Antibody design against a DUF2283 domain-containing protein

An arginine on one of the target's helices sat in the middle of this site, within reach of both antibody chains. Around it lay a few hydrophobic side chains and many acidic ones. The target was a DUF2283 domain-containing protein from Methanomassiliicoccales, and the binder was an antibody Fv. All structures and changes in binding described here came from a computational model's assessment of predicted interfaces, not from measurement.

Target sequence: MDIVEGIVKKRLEALRSRGDGSSYEDDHMETECGTRGLIRITDRQGEVVGLEFIEPEDLWFDPDAVEEYAETLEDGISVTVIVPDEERLRAEATLREEVGREVKVLSYSEIGKLS

Starting design: VH: DVQLQESGPSLVKPSQTLSLTCSVTGDSRKLALLSWIRKFPGNRLEYMGYVVDTGGTYYNPSLKSRISITRDTSKNQYYLDLNSVTTEDTATYYCANDLFDYWGQGTLVTVSA VL: DIVLTQSPATLSVTPGNSVSLSCRASQSVHKNLHWYQQKSHESPRLLIKYASRLESGIPSRFSGSGSGTDFTLSINSVETEDFGMYFCQQNKGNLSTFGGGTKLEIK

This is the structural model for those sequences.
């Protein structure tokens, strides 16, 4: 099992356990740096309100990924970036500087956190 | 705009603790991570470590037993402590943000008996 | 540790000529490789970030290329203000490392 695929599966379980009426769809994207996981969060009205990006090692620093996070936030859609544990501190700091404080960063071990 | 400035002693004796301050002015909310870097004679740069705005740290393993990086949010200041210095710690010390597009001016610290 | 090897160590050039500086990584850093200029008694100045992105305010005669392990900084038509030290730096993971530098000097 791909590590990212396993993290997406566990994150979906945590999100769905809240029972908040949202719907959650998973997807994946092939990139030059590896496979990315994606979770799309849709509210009861059918509007996409959040995207969660499950990033393989080192992908979150890619300028194209950073631009995607920023564009998503500009569209009024919340962004959570999920990275390996060892990258958590630096990823949060870098993305706050490059994208803004609205971006949320979790590590793989934090995927049960539902804020 | 963020400005960074190092301060501290220019001369430290062997076995003492080298203590430096990085003062941050301007929009300090854009500074989520503060790094310390040093440049030895002969132009070799060494990354020393960082502290993030939530208090987490990372230290270069080569320095881990001797280094401490801390912050005081009320003063917008960051601190480097390097214990048990030797003449090999003589260098120009810099603070910088994560992406290294803001650097302090650097401060030369000489370790000499 | 990821070792960055810069070559040549010194490069002598007549102003107006073009040069290329090399940085080679001991393992892939993808595009997380950045270039700095440092003149005597000054702080490092970021020129190129993420291998090829020109930093705001840097003259267009500077350019960067590469990905993975092999990277190049190019300076078209070197000007007298360009002489000094040039460093590459990788920022992958937590432990950033720097190359040994290339000194660009007047021929």
């Amino acid at each position: 099992m791909d590590i990212v695929e396993g993290i997406v599966k566990k994150r979906l379980e945590a999100l769905r356990s809240r029972g908040d009426g949202s719907s959650y769809e998973d997807d994946h994207m092939e990139t030059e740096c590896g496979t990315r996981g994606l979770i799309r969060i849709t509210d009861r009205q059918g509007e996409v309100v959040g995207l969660e990006f499950i990033e393989p090692e080192d992908l979150w620093f890619d300028p194209d990924a950073v631009e995607e996070y920023a564009e998503t936030l500009e569209d009024g859609i919340s962004v959570t970036v999920i990275v390996p544990d060892e990258e958590r501190l630096r990823a949060e700091a870098t993305l706050r500087e490059e994208v803004g404080r609205e971006v949320k960063v979790l590590s793989y071990s934090e995927i049960g956190k539902l804020s | 705009d963020v400005q960074l400035q190092e301060s501290g002693p220019s001369l430290v004796k062997p076995s003492q603790t080298l203590s430096l301050t990085c003062s941050v002015t301007g929009d300090s909310r854009k500074l989520a991570l503060l790094s310390w870097i040093r440049k030895f004679p002969g132009n070799r740069l060494e990354y020393m470590g960082y502290v993030v705005d939530t208090g987490g740290t990372y230290y270069n393993p080569s320095l881990k037993s001797r280094i401490s990086i801390t912050r005081d949010t009320s003063k917008n200041q960051y601190y480097l402590d390097l214990n048990s210095v030797t003449t090999e710690d003589t260098a120009t010390y810099y603070c910088a943000n994560d992406l290294f597009d803001y650097w302090g001016q650097g401060t030369l610290v000489t370790v000499s008996a | 540790d990821i070792v960055l090897t810069q070559s040549p160590a010194t490069l002598s050039v007549t102003p107006g000529n073009s040069v290329s500086l090399s940085c080679r990584a001991s393992q892939s850093v993808h595009k997380n490789l950045h270039w700095y200029q440092q003149k005597s008694h000054e702080s490092p100045r970021l020129l190129i970030k993420y291998a090829s992105r020109l930093e705001s305010g840097i003259p267009s005669r500077f350019s960067g290329s590469g990905s993975g392990t092999d990277f190049t900084l190019s300076i078209n038509s070197v000007e007298t203000e360009d002489f000094g030290m040039y460093f590459c730096q990788q920022n992958k993971g937590n432990l950033s490392t720097f190359g040994g530098g290339t000194k660009l000097e007047i021929k």

Numbering runs sequentially along each chain rather than following an antibody scheme. Antibody residues are marked heavy or light, and unmarked residues belong to the target. At the start, the heavy chain lay along the helix bearing Leu89, Arg90 and Ala93. The light chain covered Asp58, Phe61 and Pro63 and also reached Arg90. Each variant was made from the best design so far and compared with it.

The first variant changed heavy aspartate 98 to asparagine in CDR-H3 and light tyrosine 50 to phenylalanine in CDR-L2, and it ranked better. Heavy Asn98 kept the hydrogen bond to Thr94 but gave up the salt bridge with Arg90. Light Phe50 still lay against Pro63 and now met Phe61, as did light Asn91, which lost its hydrogen bond to Arg90. Better nonpolar packing or less negative charge near an acidic surface may have helped, but neither mutation was tested alone. Both were carried forward.

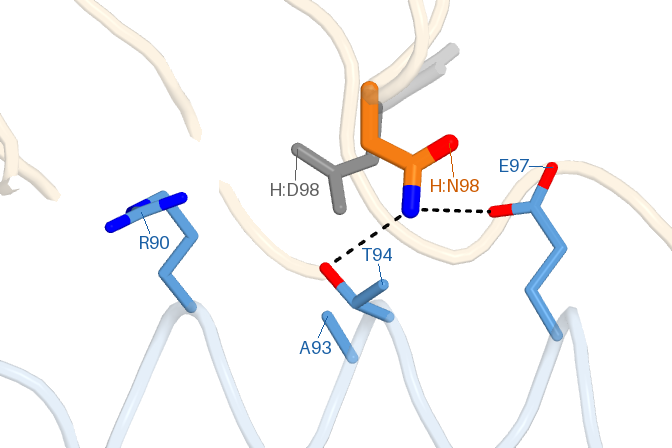
Heavy aspartate 98 to asparagine near Arg90 and Thr94, with the old side chain gray, the new one orange and target residues blue. Each close-up shows one of several predicted models, with close polar atoms joined by dashes; the discussion ignores those that don't recur across predictions.

Heavy tyrosine 50 to asparagine, together with heavy aspartate 53 to asparagine, came out far behind in the prediction. In CDR-H2, the tyrosine had rested against Leu89 and Arg90, and the aspartate had formed a salt bridge with Arg96. The model could not place this variant reliably, so losing the ring and the charge was only a plausible explanation.

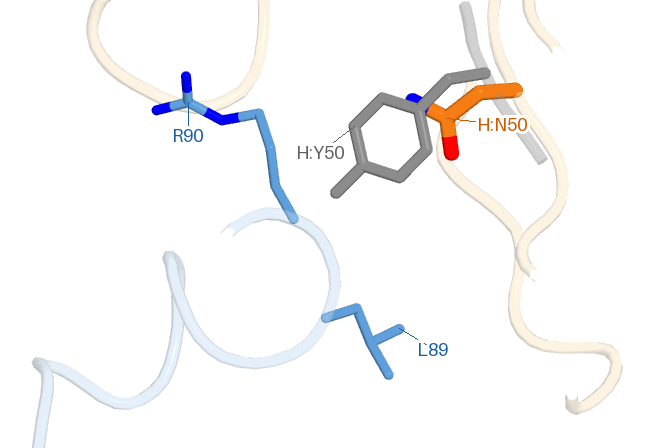
Heavy tyrosine 50 to asparagine beside Leu89 and Arg90.

Pairing heavy tyrosine 50 to methionine with light histidine 30 to valine also ranked far worse. The methionine still reached Leu89 and Arg90, while in CDR-L1 the valine traded the histidine's contact with Cys33 for Glu57 and Asp58. Heavy Tyr47 and heavy Thr54 gained hydrogen bonds, but packing was lost at Ala93, Phe61 and Pro63. A flexible chain may have replaced the ring poorly, or valine may have suited its acidic neighbours badly.

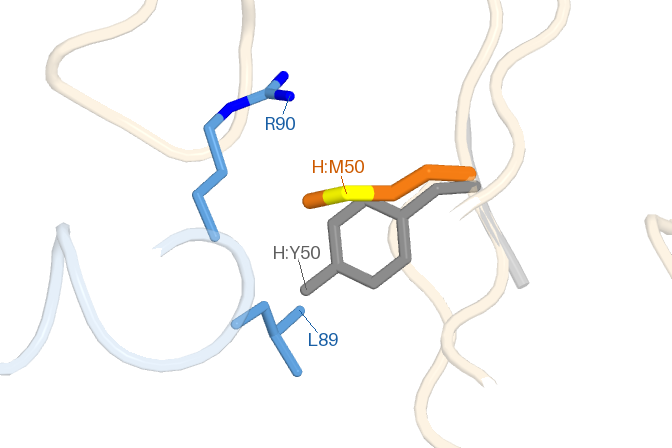
Heavy tyrosine 50 to methionine near Leu89 and Arg90, with the old binder laid onto the new pose.

With heavy glycine 56 to tyrosine and light asparagine 32 to tryptophan, predicted binding was much weaker. The CDR-H2 glycine had only grazed Leu89, whereas the CDR-L1 asparagine had hydrogen-bonded to Asp58 and touched Phe61. No dependable arrangement of the complex emerged. Either large ring might have crowded the interface.

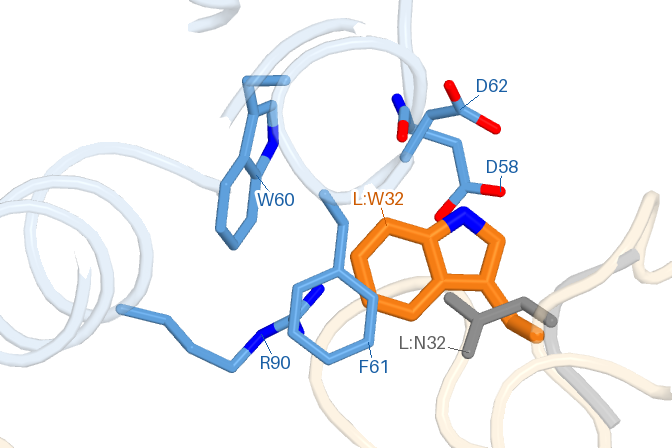
Light asparagine 32 to tryptophan near Asp58, Trp60 and Phe61, with the variant laid onto the earlier design's pose.

Heavy alanine 32 to glycine, made with light asparagine 32 to methionine, was expected to hurt. The CDR-H1 alanine had sat against Ala93 with its backbone hydrogen-bonded to Glu97, and glycine hardly reached either. The methionine touched Asp58, Phe61 and Asp62 but lacked the hydrogen bond to Asp58. Light Lys92 gained a salt bridge with Asp58, while heavy Asp53 lost its own with Arg96. Either mutation could have caused the decline.

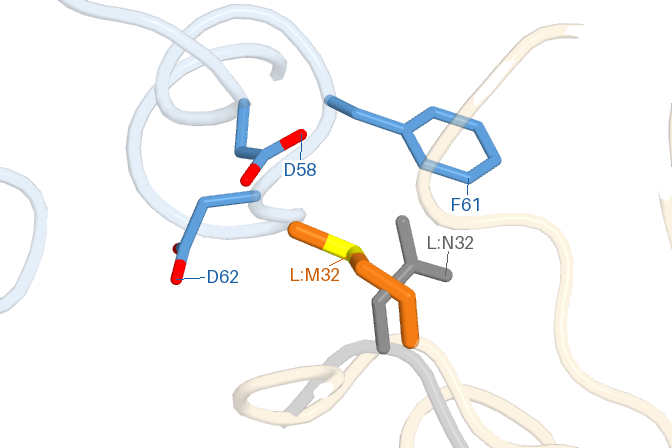
Light asparagine 32 to methionine among Asp58, Phe61 and Asp62.

Light lysine 92 to arginine, in CDR-L3, came out ahead in the prediction and was kept. The lysine had simply lain against Glu57 and Asp58 in a target loop. Arginine formed a salt bridge with Glu57 and stayed against Asp58, which also gained a hydrogen bond from light His30. Arginine's longer reach and broad charged tip probably suited this acidic pair.

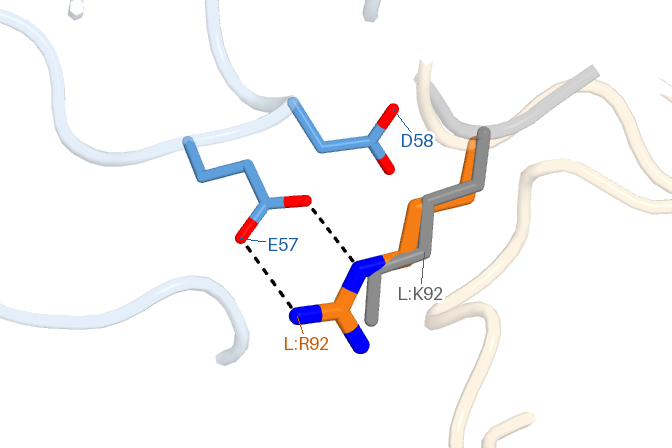
Light lysine 92 to arginine beside Glu57 and Asp58.

Changing light phenylalanine 50 to isoleucine ranked worse. Isoleucine still touched Phe61 and Pro63, but light Asn91 lost contact with Phe61, and light His30 no longer nestled against Asp58. A flat ring seemed to fit this patch better than a branched side chain.

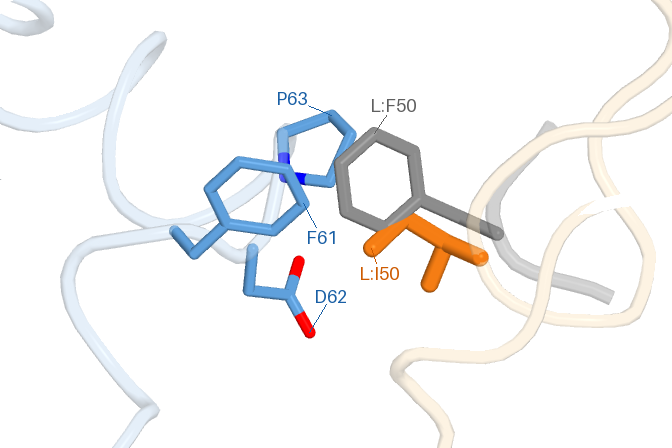
Light phenylalanine 50 to isoleucine near Phe61, Asp62 and Pro63.

Heavy leucine 99 to arginine, in CDR-H3, gave stronger predicted binding and joined the best design so far. Leucine had offered only nonpolar contact with Phe61. Arginine preserved that, hydrogen-bonded to the Phe61 backbone and formed a salt bridge with Glu98, linking two separate stretches of the target. Light Phe50 also picked up Asp62, although heavy Leu33 lost Ala93. The position appeared to reward a long stem with a positive end.

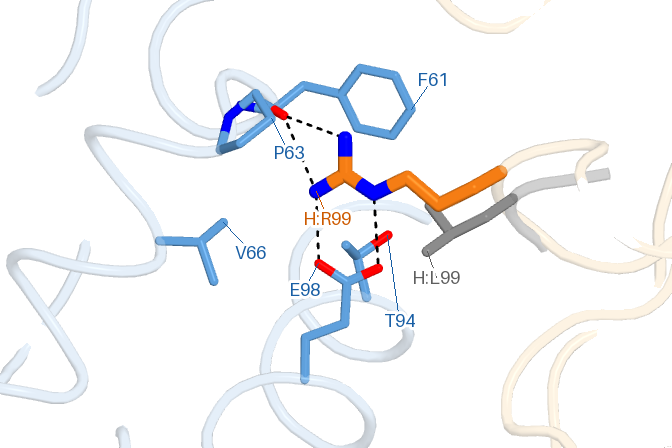
Heavy leucine 99 to arginine near Phe61, Thr94 and Glu98.

The next variant combined heavy tyrosine 50 to proline with heavy aspartate 53 to tyrosine and fell far behind in the prediction. Proline made no lasting contact with the target, and heavy Leu33 lost Arg90 too. The new tyrosine lay against Ala93 and Arg96 but could not form the salt bridge. Fresh contacts to Arg90 from heavy Tyr58 and light Asn91 did not compensate. Every replacement of heavy Tyr50 had now fared badly, though always alongside another mutation.

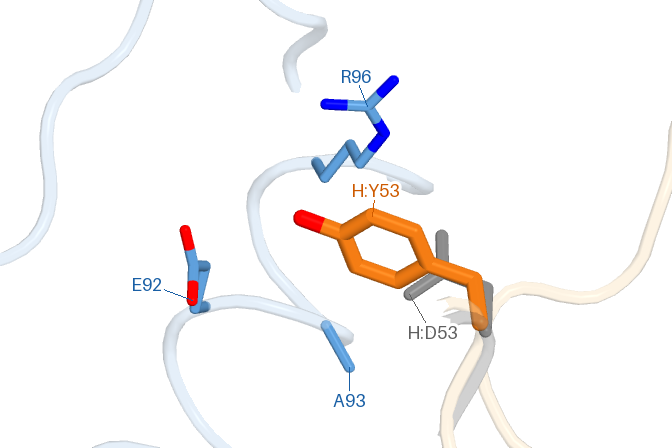
Heavy aspartate 53 to tyrosine beside Glu92, Ala93 and Arg96.

Light asparagine 94 to tryptophan, in CDR-L3, was expected to hurt a great deal. The asparagine had hydrogen-bonded to the backbone of Glu86, whereas tryptophan merely leaned on that residue. Light His30 also lost its hydrogen bond to Asp58, though light Asn91 regained one to Arg90. A small polar group apparently served this spot better than bulk.

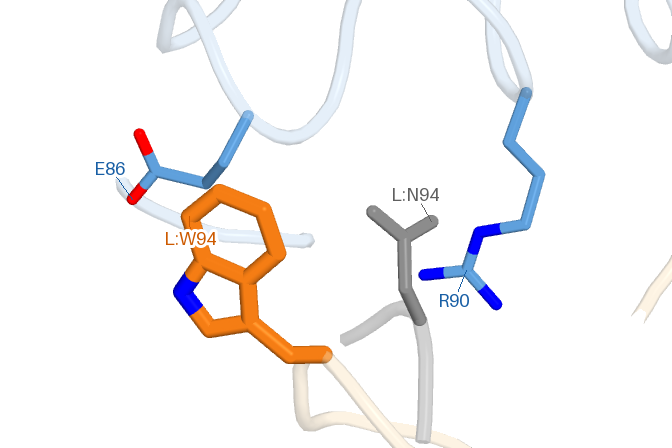
Light asparagine 94 to tryptophan near Glu86 and Arg90.

Predicted binding dropped sharply with heavy arginine 99 to asparagine. The shorter, neutral side chain hydrogen-bonded to Glu98 in place of the salt bridge and lost Phe61 altogether. Light Phe50 also let go of Asp62. This supported the idea that both length and charge mattered here.

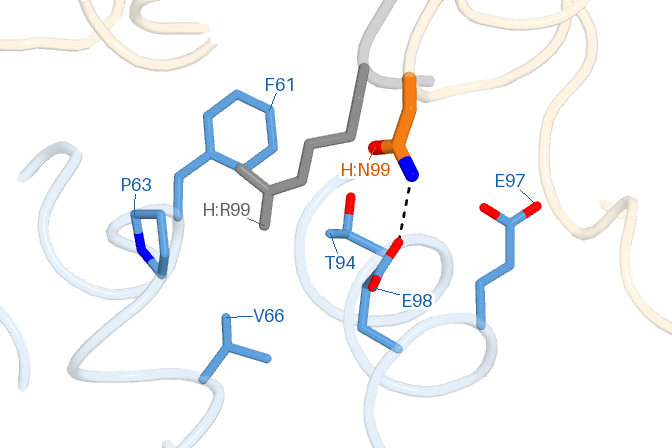
Heavy arginine 99 to asparagine near Phe61, Glu97 and Glu98.

Light phenylalanine 50 to arginine ranked worse. Arginine made salt bridges with Glu32 and Asp62 and still touched Pro63, but it left Phe61. As with isoleucine, removing the ring seemed costly, and even new charge pairs did not make up for it.

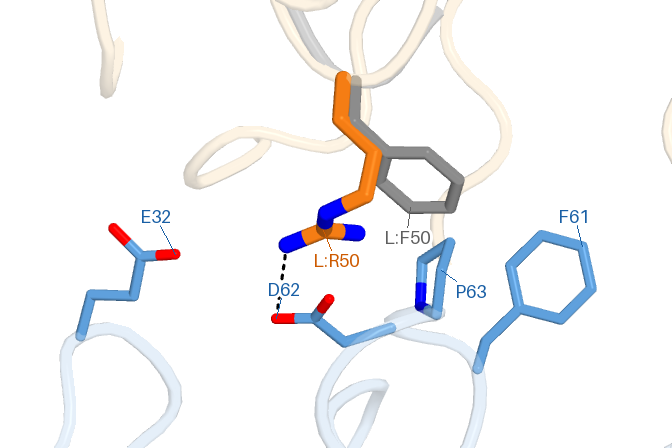
Light phenylalanine 50 to arginine among Glu32, Phe61, Asp62 and Pro63.

Trimming light asparagine 32 to glycine weakened predicted binding. The hydrogen bond to Asp58 and the contact with Phe61 disappeared, leaving only a faint brush with Asp58. Light His30 lost its bond to Asp58 and light Asn91 lost Phe61, despite gains elsewhere at Glu98 and Arg90. The asparagine probably helped hold its neighbours against the target.

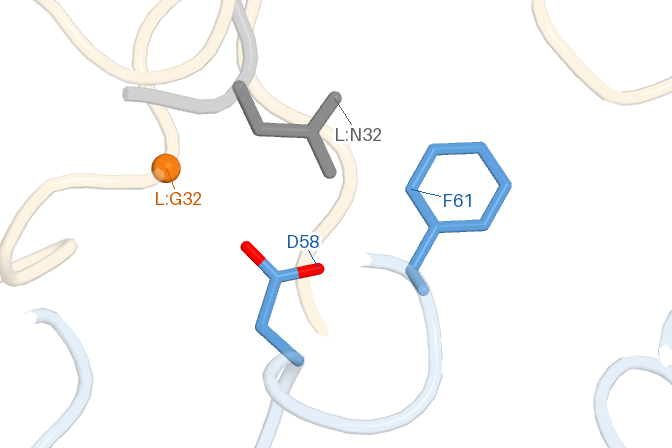
Light asparagine 32 to glycine beside Asp58 and Phe61.

Light arginine 92 to glutamine came out behind in the prediction. Glutamine stayed against Asp58 but could not form the salt bridge with Glu57, and the hydrogen bond from light His30 moved from Asp58 to the backbone of Glu32. Since lysine had also ranked below arginine, the shape of the charged group probably counted as well as its charge.

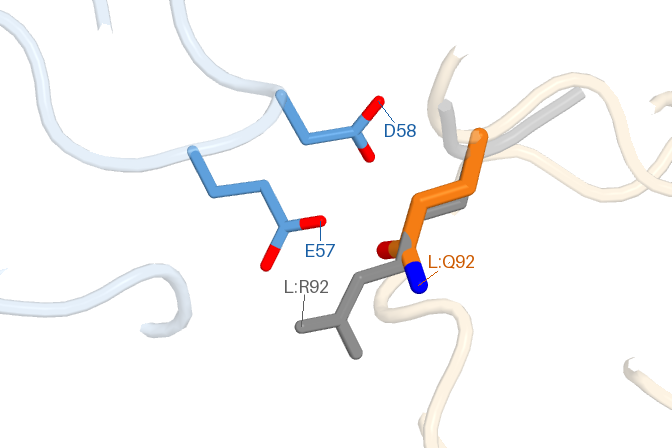
Light arginine 92 to glutamine next to Glu57 and Asp58.

Heavy valine 52 to phenylalanine, in CDR-H2, ranked much worse. The ring kept valine's contacts with Leu89 and Ala93 and added Glu92, but the antibody shifted on the target. Heavy Ala32 lost its hold on Glu97, and heavy Arg99 lost its bond to the Phe61 backbone. The ring was likely too large to sit against this helix without displacing the rest.

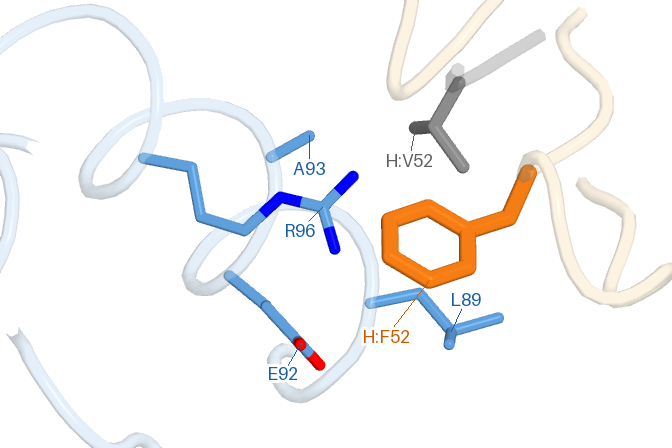
Heavy valine 52 to phenylalanine near Leu89, Glu92, Ala93 and Arg96.

Heavy asparagine 98 to aspartate with heavy arginine 99 to glutamate made predicted binding far weaker. The original pair had engaged Thr94, Phe61 and Glu98, but the model found no trustworthy placement for the variant. Repulsion between the new glutamate and Glu98 was a likely contributor, since the starting design had accommodated heavy Asp98, though the mutations were not separated here.

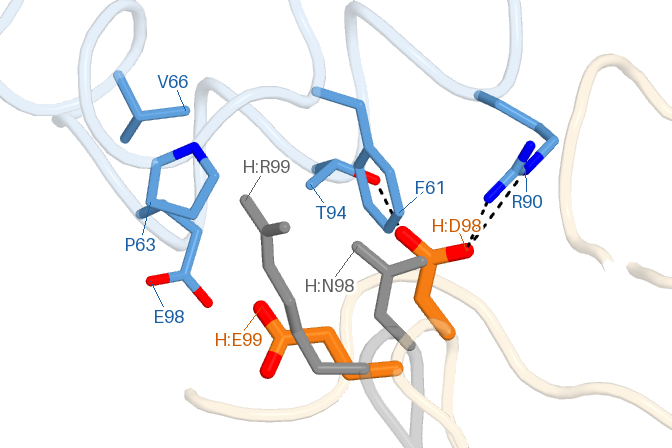
Heavy arginine 99 to glutamate and heavy asparagine 98 to aspartate near Phe61, Arg90, Thr94 and Glu98.

Light arginine 53 to glutamine, in CDR-L2, ranked about the same and was not kept. Arginine had formed salt bridges with Asp62 and Asp64 and rested on Pro63, while glutamine only skimmed Pro63. The contacts did not explain why losing those bridges mattered so little.

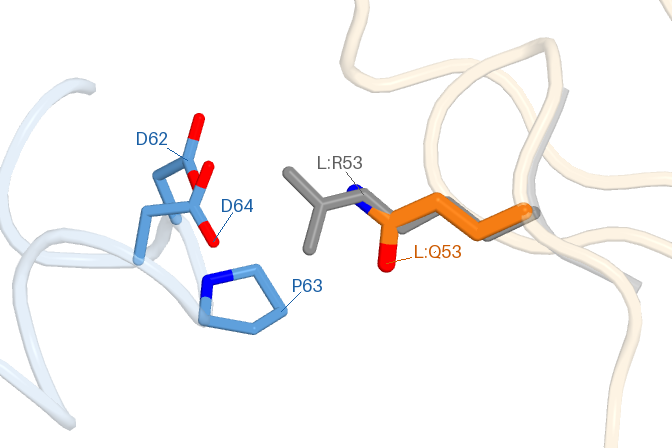
Light arginine 53 to glutamine near Asp62, Pro63 and Asp64.

The best design overall carried heavy aspartate 98 to asparagine, heavy leucine 99 to arginine, light tyrosine 50 to phenylalanine and light lysine 92 to arginine. It ranked far better than the start, and its interface was predicted with confidence.

Final design: VH: DVQLQESGPSLVKPSQTLSLTCSVTGDSRKLALLSWIRKFPGNRLEYMGYVVDTGGTYYNPSLKSRISITRDTSKNQYYLDLNSVTTEDTATYYCANNRFDYWGQGTLVTVSA VL: DIVLTQSPATLSVTPGNSVSLSCRASQSVHKNLHWYQQKSHESPRLLIKFASRLESGIPSRFSGSGSGTDFTLSINSVETEDFGMYFCQQNRGNLSTFGGGTKLEIK

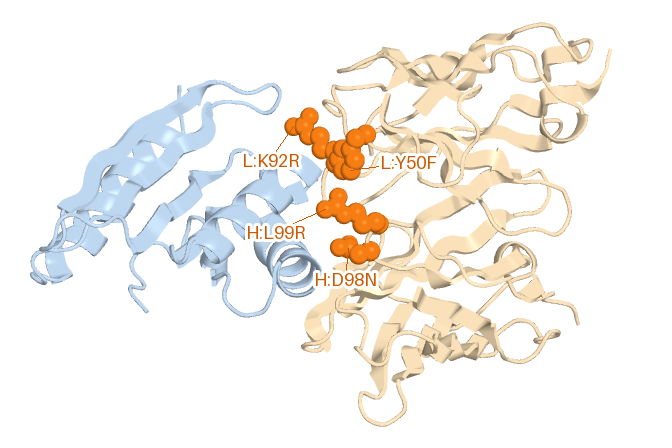
The whole final complex, with the target pale blue, the binder pale orange and side chains that differ from the start as orange spheres.

The predictions favored arginine at heavy 99, spanning Phe61 and Glu98, and at light 92, facing Glu57. They favored phenylalanine at light 50 over Phe61 and Pro63, a compact hydrophobic residue at heavy 52 against Leu89 and Ala93, and small hydrogen-bonding asparagines at light 32 and light 94 for Asp58 and the Glu86 backbone. Paired mutations gave less certain support to heavy Tyr50 against Leu89 and Arg90, heavy Asp53 opposite Arg96, heavy Ala32 beside Ala93 and heavy Asn98 at Thr94.

The predictions argued against bulky rings at heavy 52 or light 94, a short or acidic side chain at heavy 99, and removing the ring at light 50. Salt bridges alone were a poor guide on this acidic target: they came with gains where the existing packing survived, but made little difference at light 53 and did not offset the loss of the ring at light 50.